Side-chain edits to a minibinder against a bacterial acetyltransferase

A tryptophan on a short helix marks this site on the target, a bacterial acetyltransferase, and a 92-residue helical minibinder lies across it. All structures and binding changes described here come from computation, not experiment.

Target: MFLRNVSNGDLAQVLKQGELTDPNSTSVTVRYHAGEEAGDPVSVEKSGLVFPSGEALPKCWLDAHYRVSF

Starting binder: SKIKDFVQQAFGLATAYHSAKSPKVRKYLRQEAIESVKTYRNLSKSEKEEAHRSSSEVLKKFGVSKKNLVKVASRIDPAFGKVVRKVLYGDQ

Co-folded model of the target and the binder:
């Protein structure tokens, strides 16, 4: 899964997808792809990431108290 | 664990898709859900049992019933719905 860094527009490849979707994790391990080279794994705050479209991450991945209505 | 991370990803995708309003976001989440079907199919019997054992702990993080999670996962894709059902209830 790829996300986008809001500050510079770089693509971030999610390496620990369990961290991404876990509302108790404030950070996620990613690898940045700047141009043709992939970076080393780094931990980044989810608040700095969006979907590739620029849309916000779901609250159910960010807020442990958020509940989805059915 | 690697298997718990898979369960966390699968349940997180289903829950997010249900709340998503954007067609672009829903399409992206569905593509990732289809990839998780392929991952589940490649798990060993013991890994599938571990996924089942991990499922209650992971489910609590989203505050969603088993029935509702299977329902929304099936709306994304029937094969993904079957995977989520097998993880929640066991692969039998």

The tryptophan is target W61. Each step is compared with the working design, the best so far. Edited positions always belong to the binder, and the residues they touch to the target.

Step 1. L to A at position 69 is predicted to bind far worse. Neither side chain steadily touches the target, yet binder T15 loses C60 and V68, and binder S19 loses V68. The leucine, in helix 4, may support the fold that presents helix 1.

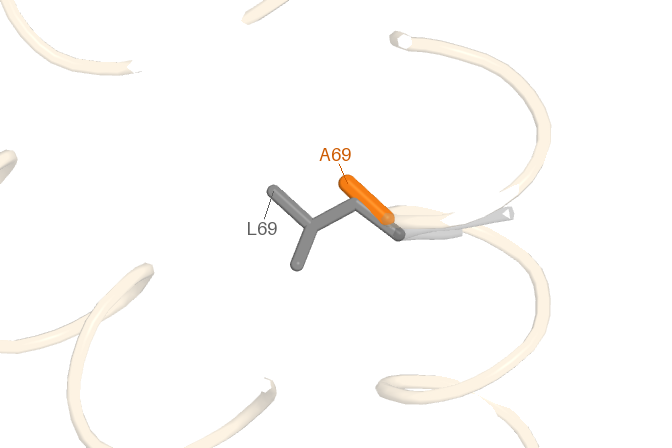
L to A at position 69, with the old side chain gray and the new one orange; target residues, blue in the close-ups, are too distant to appear here. The close-ups each come from a single predicted structure, whose polar contacts are dashed; some don't hold up in repeat predictions, and the text doesn't count them.

Step 2. Q to N at position 8, E to R at 32 and K to R at 61 are together expected to hurt badly. The arginines preserve the earlier contacts, but the shorter N8 loses its packing and side-chain hydrogen bond with target T21. Reach may matter, although no edit is isolated.

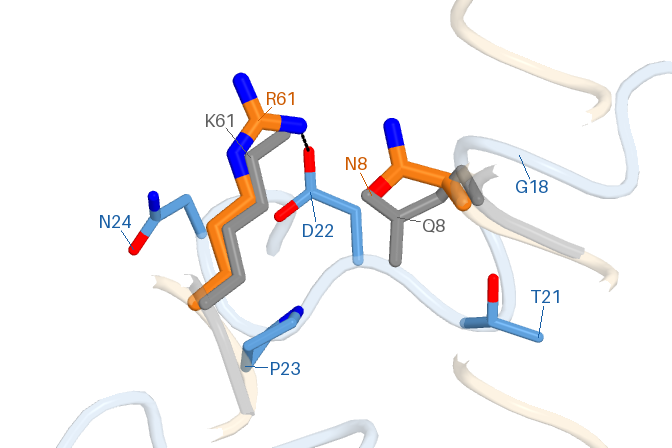
Q to N at position 8 and K to R at 61, near target G18, T21, D22 and P23.

Step 3. K to D at position 61 is predicted to destabilize the complex greatly. A salt bridge from helix 3 to target D22 gives way to neighboring negative charges. Their repulsion probably outweighs a new hydrogen bond to target N24.

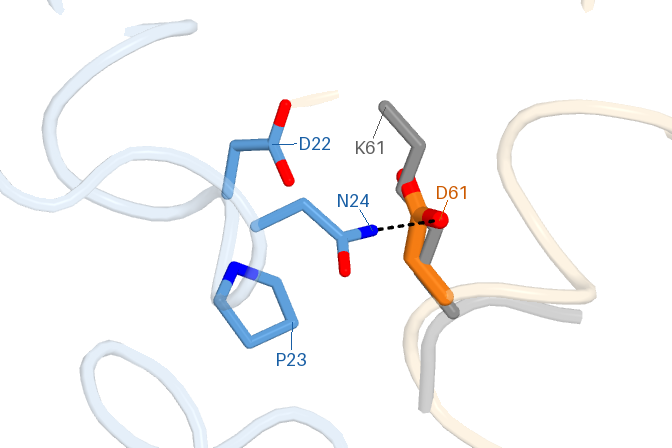
K to D at position 61, beside target D22, P23 and N24.

Step 4. With Q to M at position 8, V to L at 25 and N to D at 68, the design is predicted to bind much worse. Methionine cannot replace glutamine's side-chain hydrogen bond to the target T21 backbone, and L25 keeps F51 but loses E55. Binder D68 still meets F70. The cost cannot be assigned to one edit.

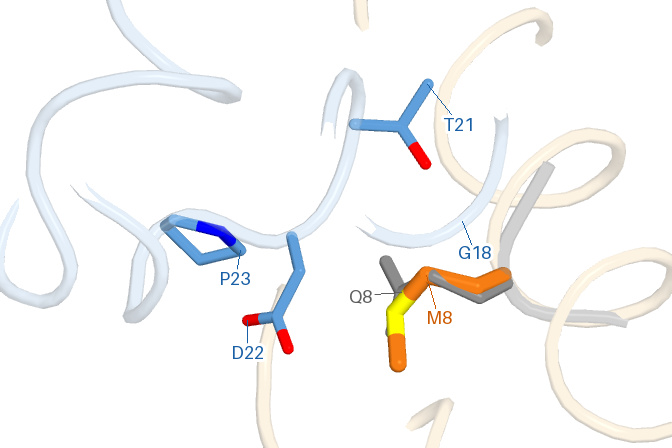
Q to M at position 8, with target G18, T21, D22 and P23.

Step 5. Y to M at position 28, F to H at 62 and V to F at 72 are expected to hurt considerably. Binder Y28 lies against M1, F51 and P52 and hydrogen-bonds to the F2 backbone, whereas methionine retains only F51. This is a plausible cause, since position 62 still only grazes the target and 72 keeps F70.

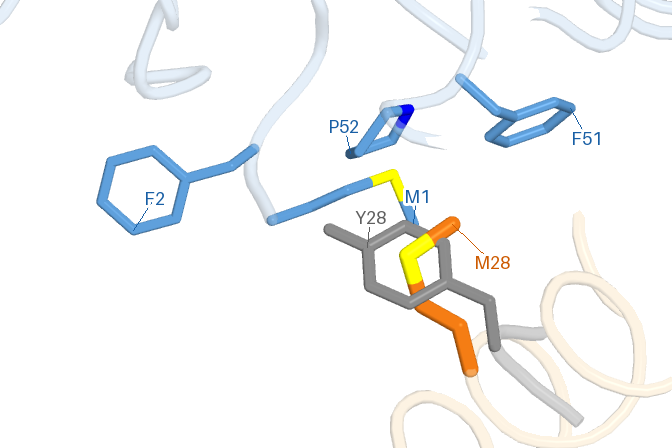
Y to M at position 28, among target M1, F2, F51 and P52.

Step 6. Q to Y at position 9, S to N at 54 and N to D at 68 are jointly predicted to stabilize the complex. Binder Y9 trades a hydrogen bond to Q17 for broader packing across M1, Q17 and T21. Position 54 has no stable contact and 68 stays on F70, so the ring is a likely but unproven contributor. All three edits enter the working design.

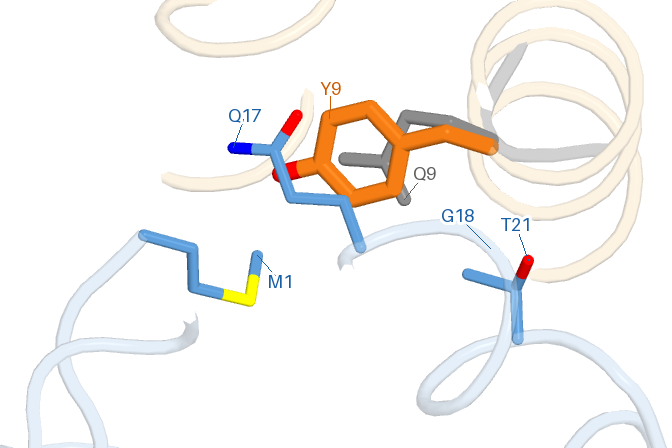
Q to Y at position 9, facing target M1, Q17, G18 and T21.

Step 7. T to V at position 15 is predicted to bind better and is carried forward. Both residues rest on target C60 and V68 from helix 1. Exchanging a hydroxyl for a methyl preserves the shape and probably suits this nonpolar patch.

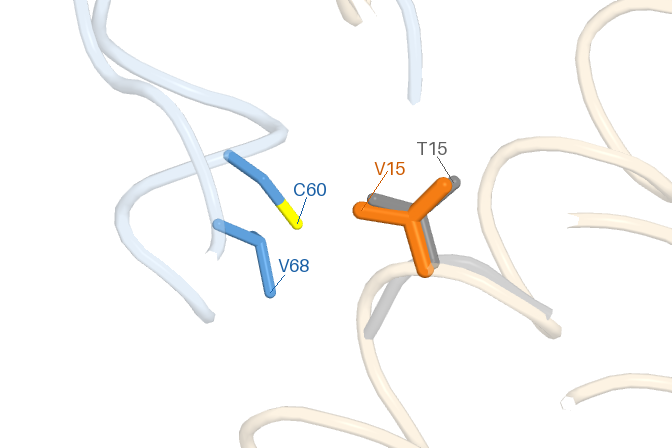
T to V at position 15, against target C60 and V68.

Step 8. L to Y at position 29 is predicted to destabilize the complex severely. Leucine in helix 2 fits against target F51 and W61. The variant cannot be placed reliably, so its contacts are unknown, but a larger, hydroxyl-bearing ring may not fit there.

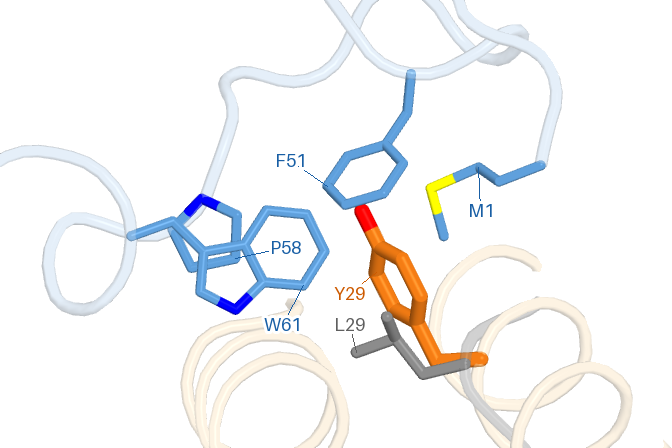
L to Y at position 29, overlaid on the earlier pose with target M1, F51, P58 and W61.

Step 9. Q to R at position 8, V to Q at 25 and D to E at 68 are expected to hurt. Binder R8 gains a salt bridge to D22 and Q25 a hydrogen bond to S53. However, position 8 loses its hydrogen bonds to T21, and binder H18 lets go of V68 and S69. The new polar contacts apparently do not compensate.

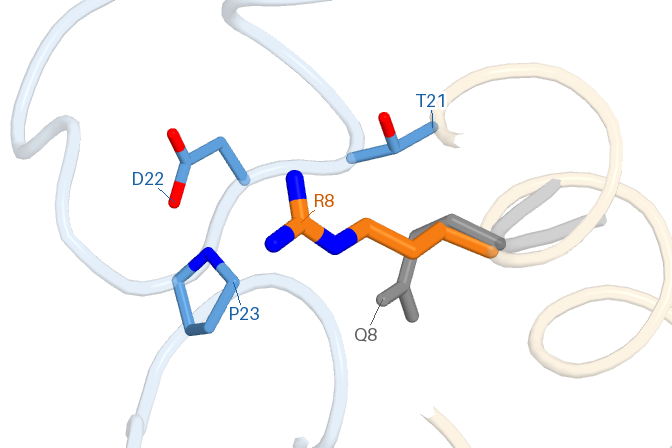
Q to R at position 8, overlaid in the new pose with target T21, D22 and P23.

Step 10. E to H at position 32 leaves predicted binding about the same and is not kept. Either side chain touches target M1, suggesting that this helix 2 contact does not need a negative charge.

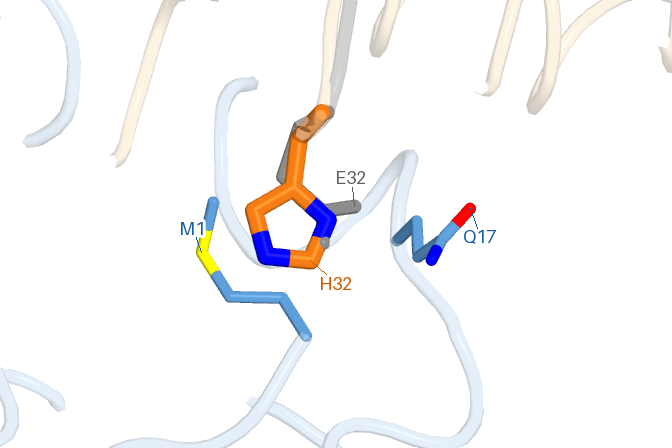
E to H at position 32, near target M1 and Q17.

Step 11. K to A at position 61 is expected neither to help nor to hurt, and lysine stays. The salt bridge to target D22 disappears, while alanine keeps P23 and binder F62 settles against T21 and P23. The bridge therefore seems dispensable, which supports repulsion as the explanation for step 3.

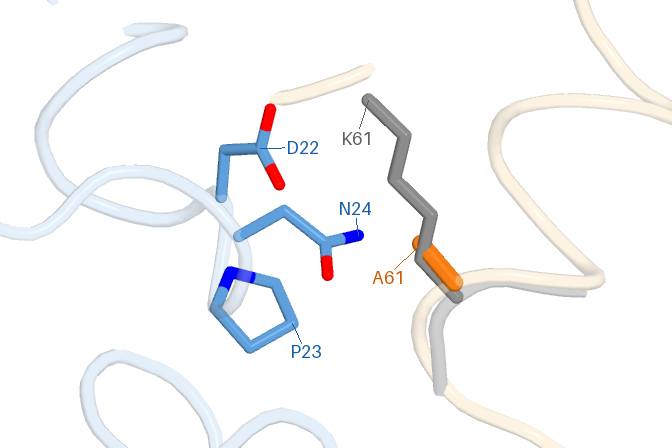
K to A at position 61, beside target D22, P23 and N24.

Step 12. The combination of Q to L at position 8, V to Y at 25 and F to Y at 62 is predicted to bind worse. Binder Y25 keeps F51 and E55, and Y62 reaches P23 and A64, but the whole binder shifts. Position 8 loses its hydrogen bonds to T21, binder G12 its bond to W61, and binder V15 its contact with V68.

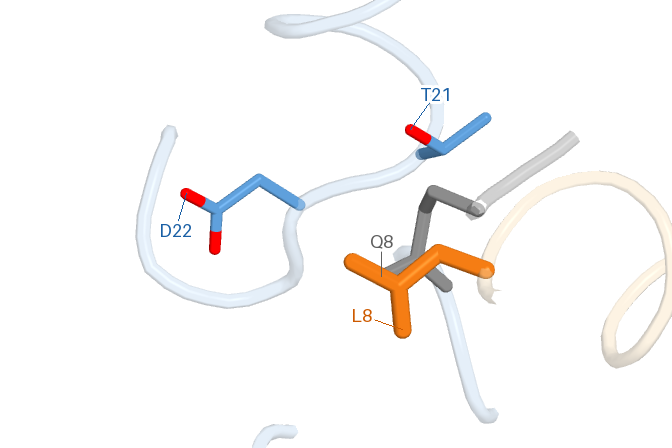
Q to L at position 8, overlaid in the new pose with target T21 and D22.

Step 13. Y to L at position 9, H to Y at 18 and S to R at 22 are predicted to destabilize the complex. Binder L9 reaches only Q17, Y18 lacks histidine's hydrogen bond to the S69 backbone, and R22 touches E55 without serine's hydrogen bond. Any of these losses could contribute.

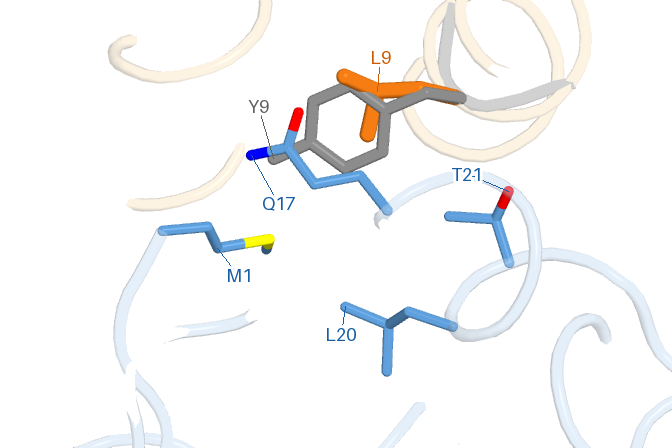
Y to L at position 9, with target M1, Q17, L20 and T21.

Step 14. D to E at position 68 makes little predicted difference and is set aside. The longer acid still rests on target F70. This suggests that the other edits account for the decline in step 9.

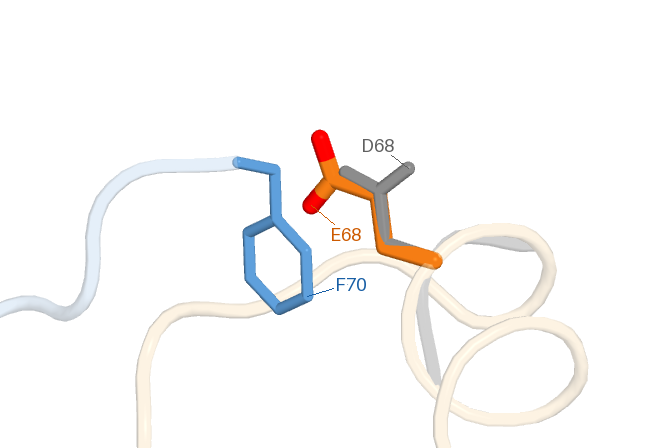
D to E at position 68, next to target F70.

Step 15. A to F at position 16, V to W at 25 and F to W at 62 are expected to hurt greatly. Binder F16 adds F51 to its contacts, W25 hydrogen-bonds to E55, and W62 to the C60 backbone. Meanwhile, binder S22 and Y28 lose their hydrogen bonds to E55 and F2. The added bulk may displace helix 2.

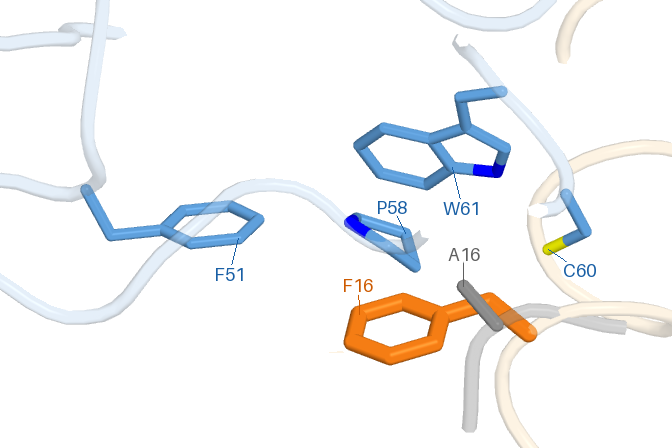
A to F at position 16, among target F51, P58, C60 and W61.

Step 16. V to Y at position 25, on its own, is predicted to bind far worse. Tyrosine touches target F51 and E55 just as valine does, while binder K24 loses S53. These contacts hardly explain so large a drop, though crowding is possible.

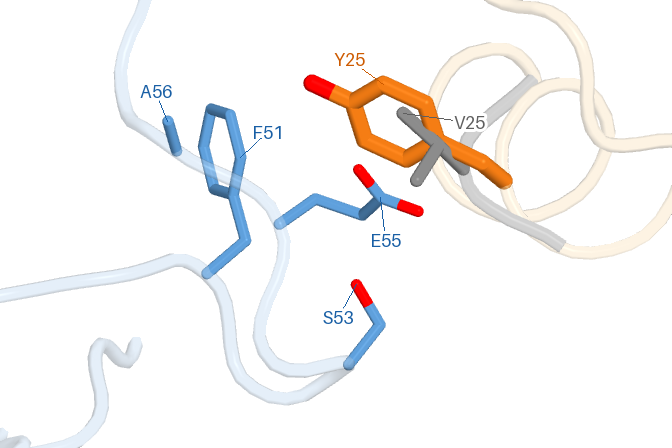
V to Y at position 25, overlaid in the new pose with target F51, S53, E55 and A56.

Step 17. D to M at position 68 leaves predicted binding essentially unchanged, so aspartate remains. Methionine also meets target F70, and its nonpolar side chain brings no evident advantage.

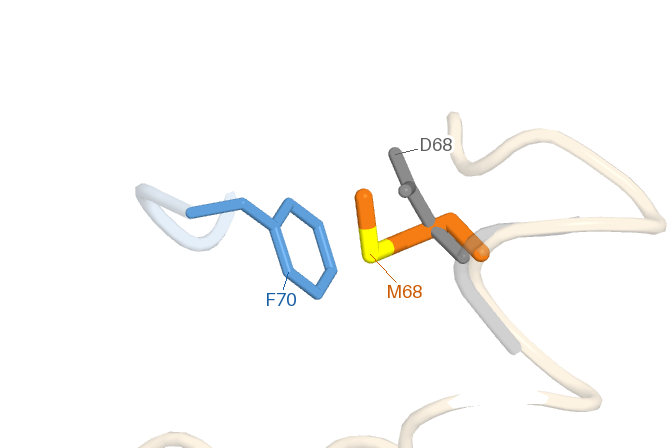
D to M at position 68, next to target F70.

The best design is that of step 7, carrying Q to Y at position 9, T to V at 15, S to N at 54 and N to D at 68. Its interface is confidently modelled, and it is predicted to bind far better than the start.

Final binder: SKIKDFVQYAFGLAVAYHSAKSPKVRKYLRQEAIESVKTYRNLSKSEKEEAHRNSSEVLKKFGVSKKDLVKVASRIDPAFGKVVRKVLYGDQ

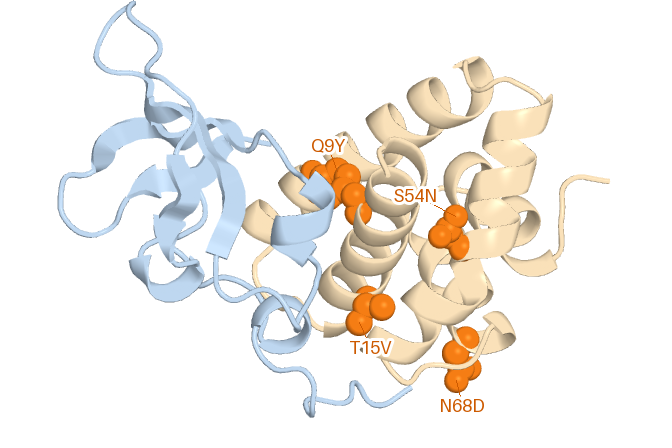
The final complex, with the target pale blue, the binder pale orange and side chains that differ from the start as orange spheres.

The predictions favor an interface carried by binder helices 1 and 2, with compact nonpolar side chains around target W61. The clearest cases are valine at 15 against C60 and V68, valine at 25 against F51, and leucine at 29 against F51 and W61. Evidence from combined edits also favors alanine at 16, broad tyrosine rings at 9 and 28 near target M1, and the hydrogen bonds of binder Q8, H18 and S22.

Binder positions 32 and 68 tolerate the single substitutions tried, and 61 can do without its positive charge. The predictions argue against an acid at 61 beside target D22, tyrosine at 25 or 29, and trimming binder L69 to alanine, even though that leucine makes no steady contact with the target.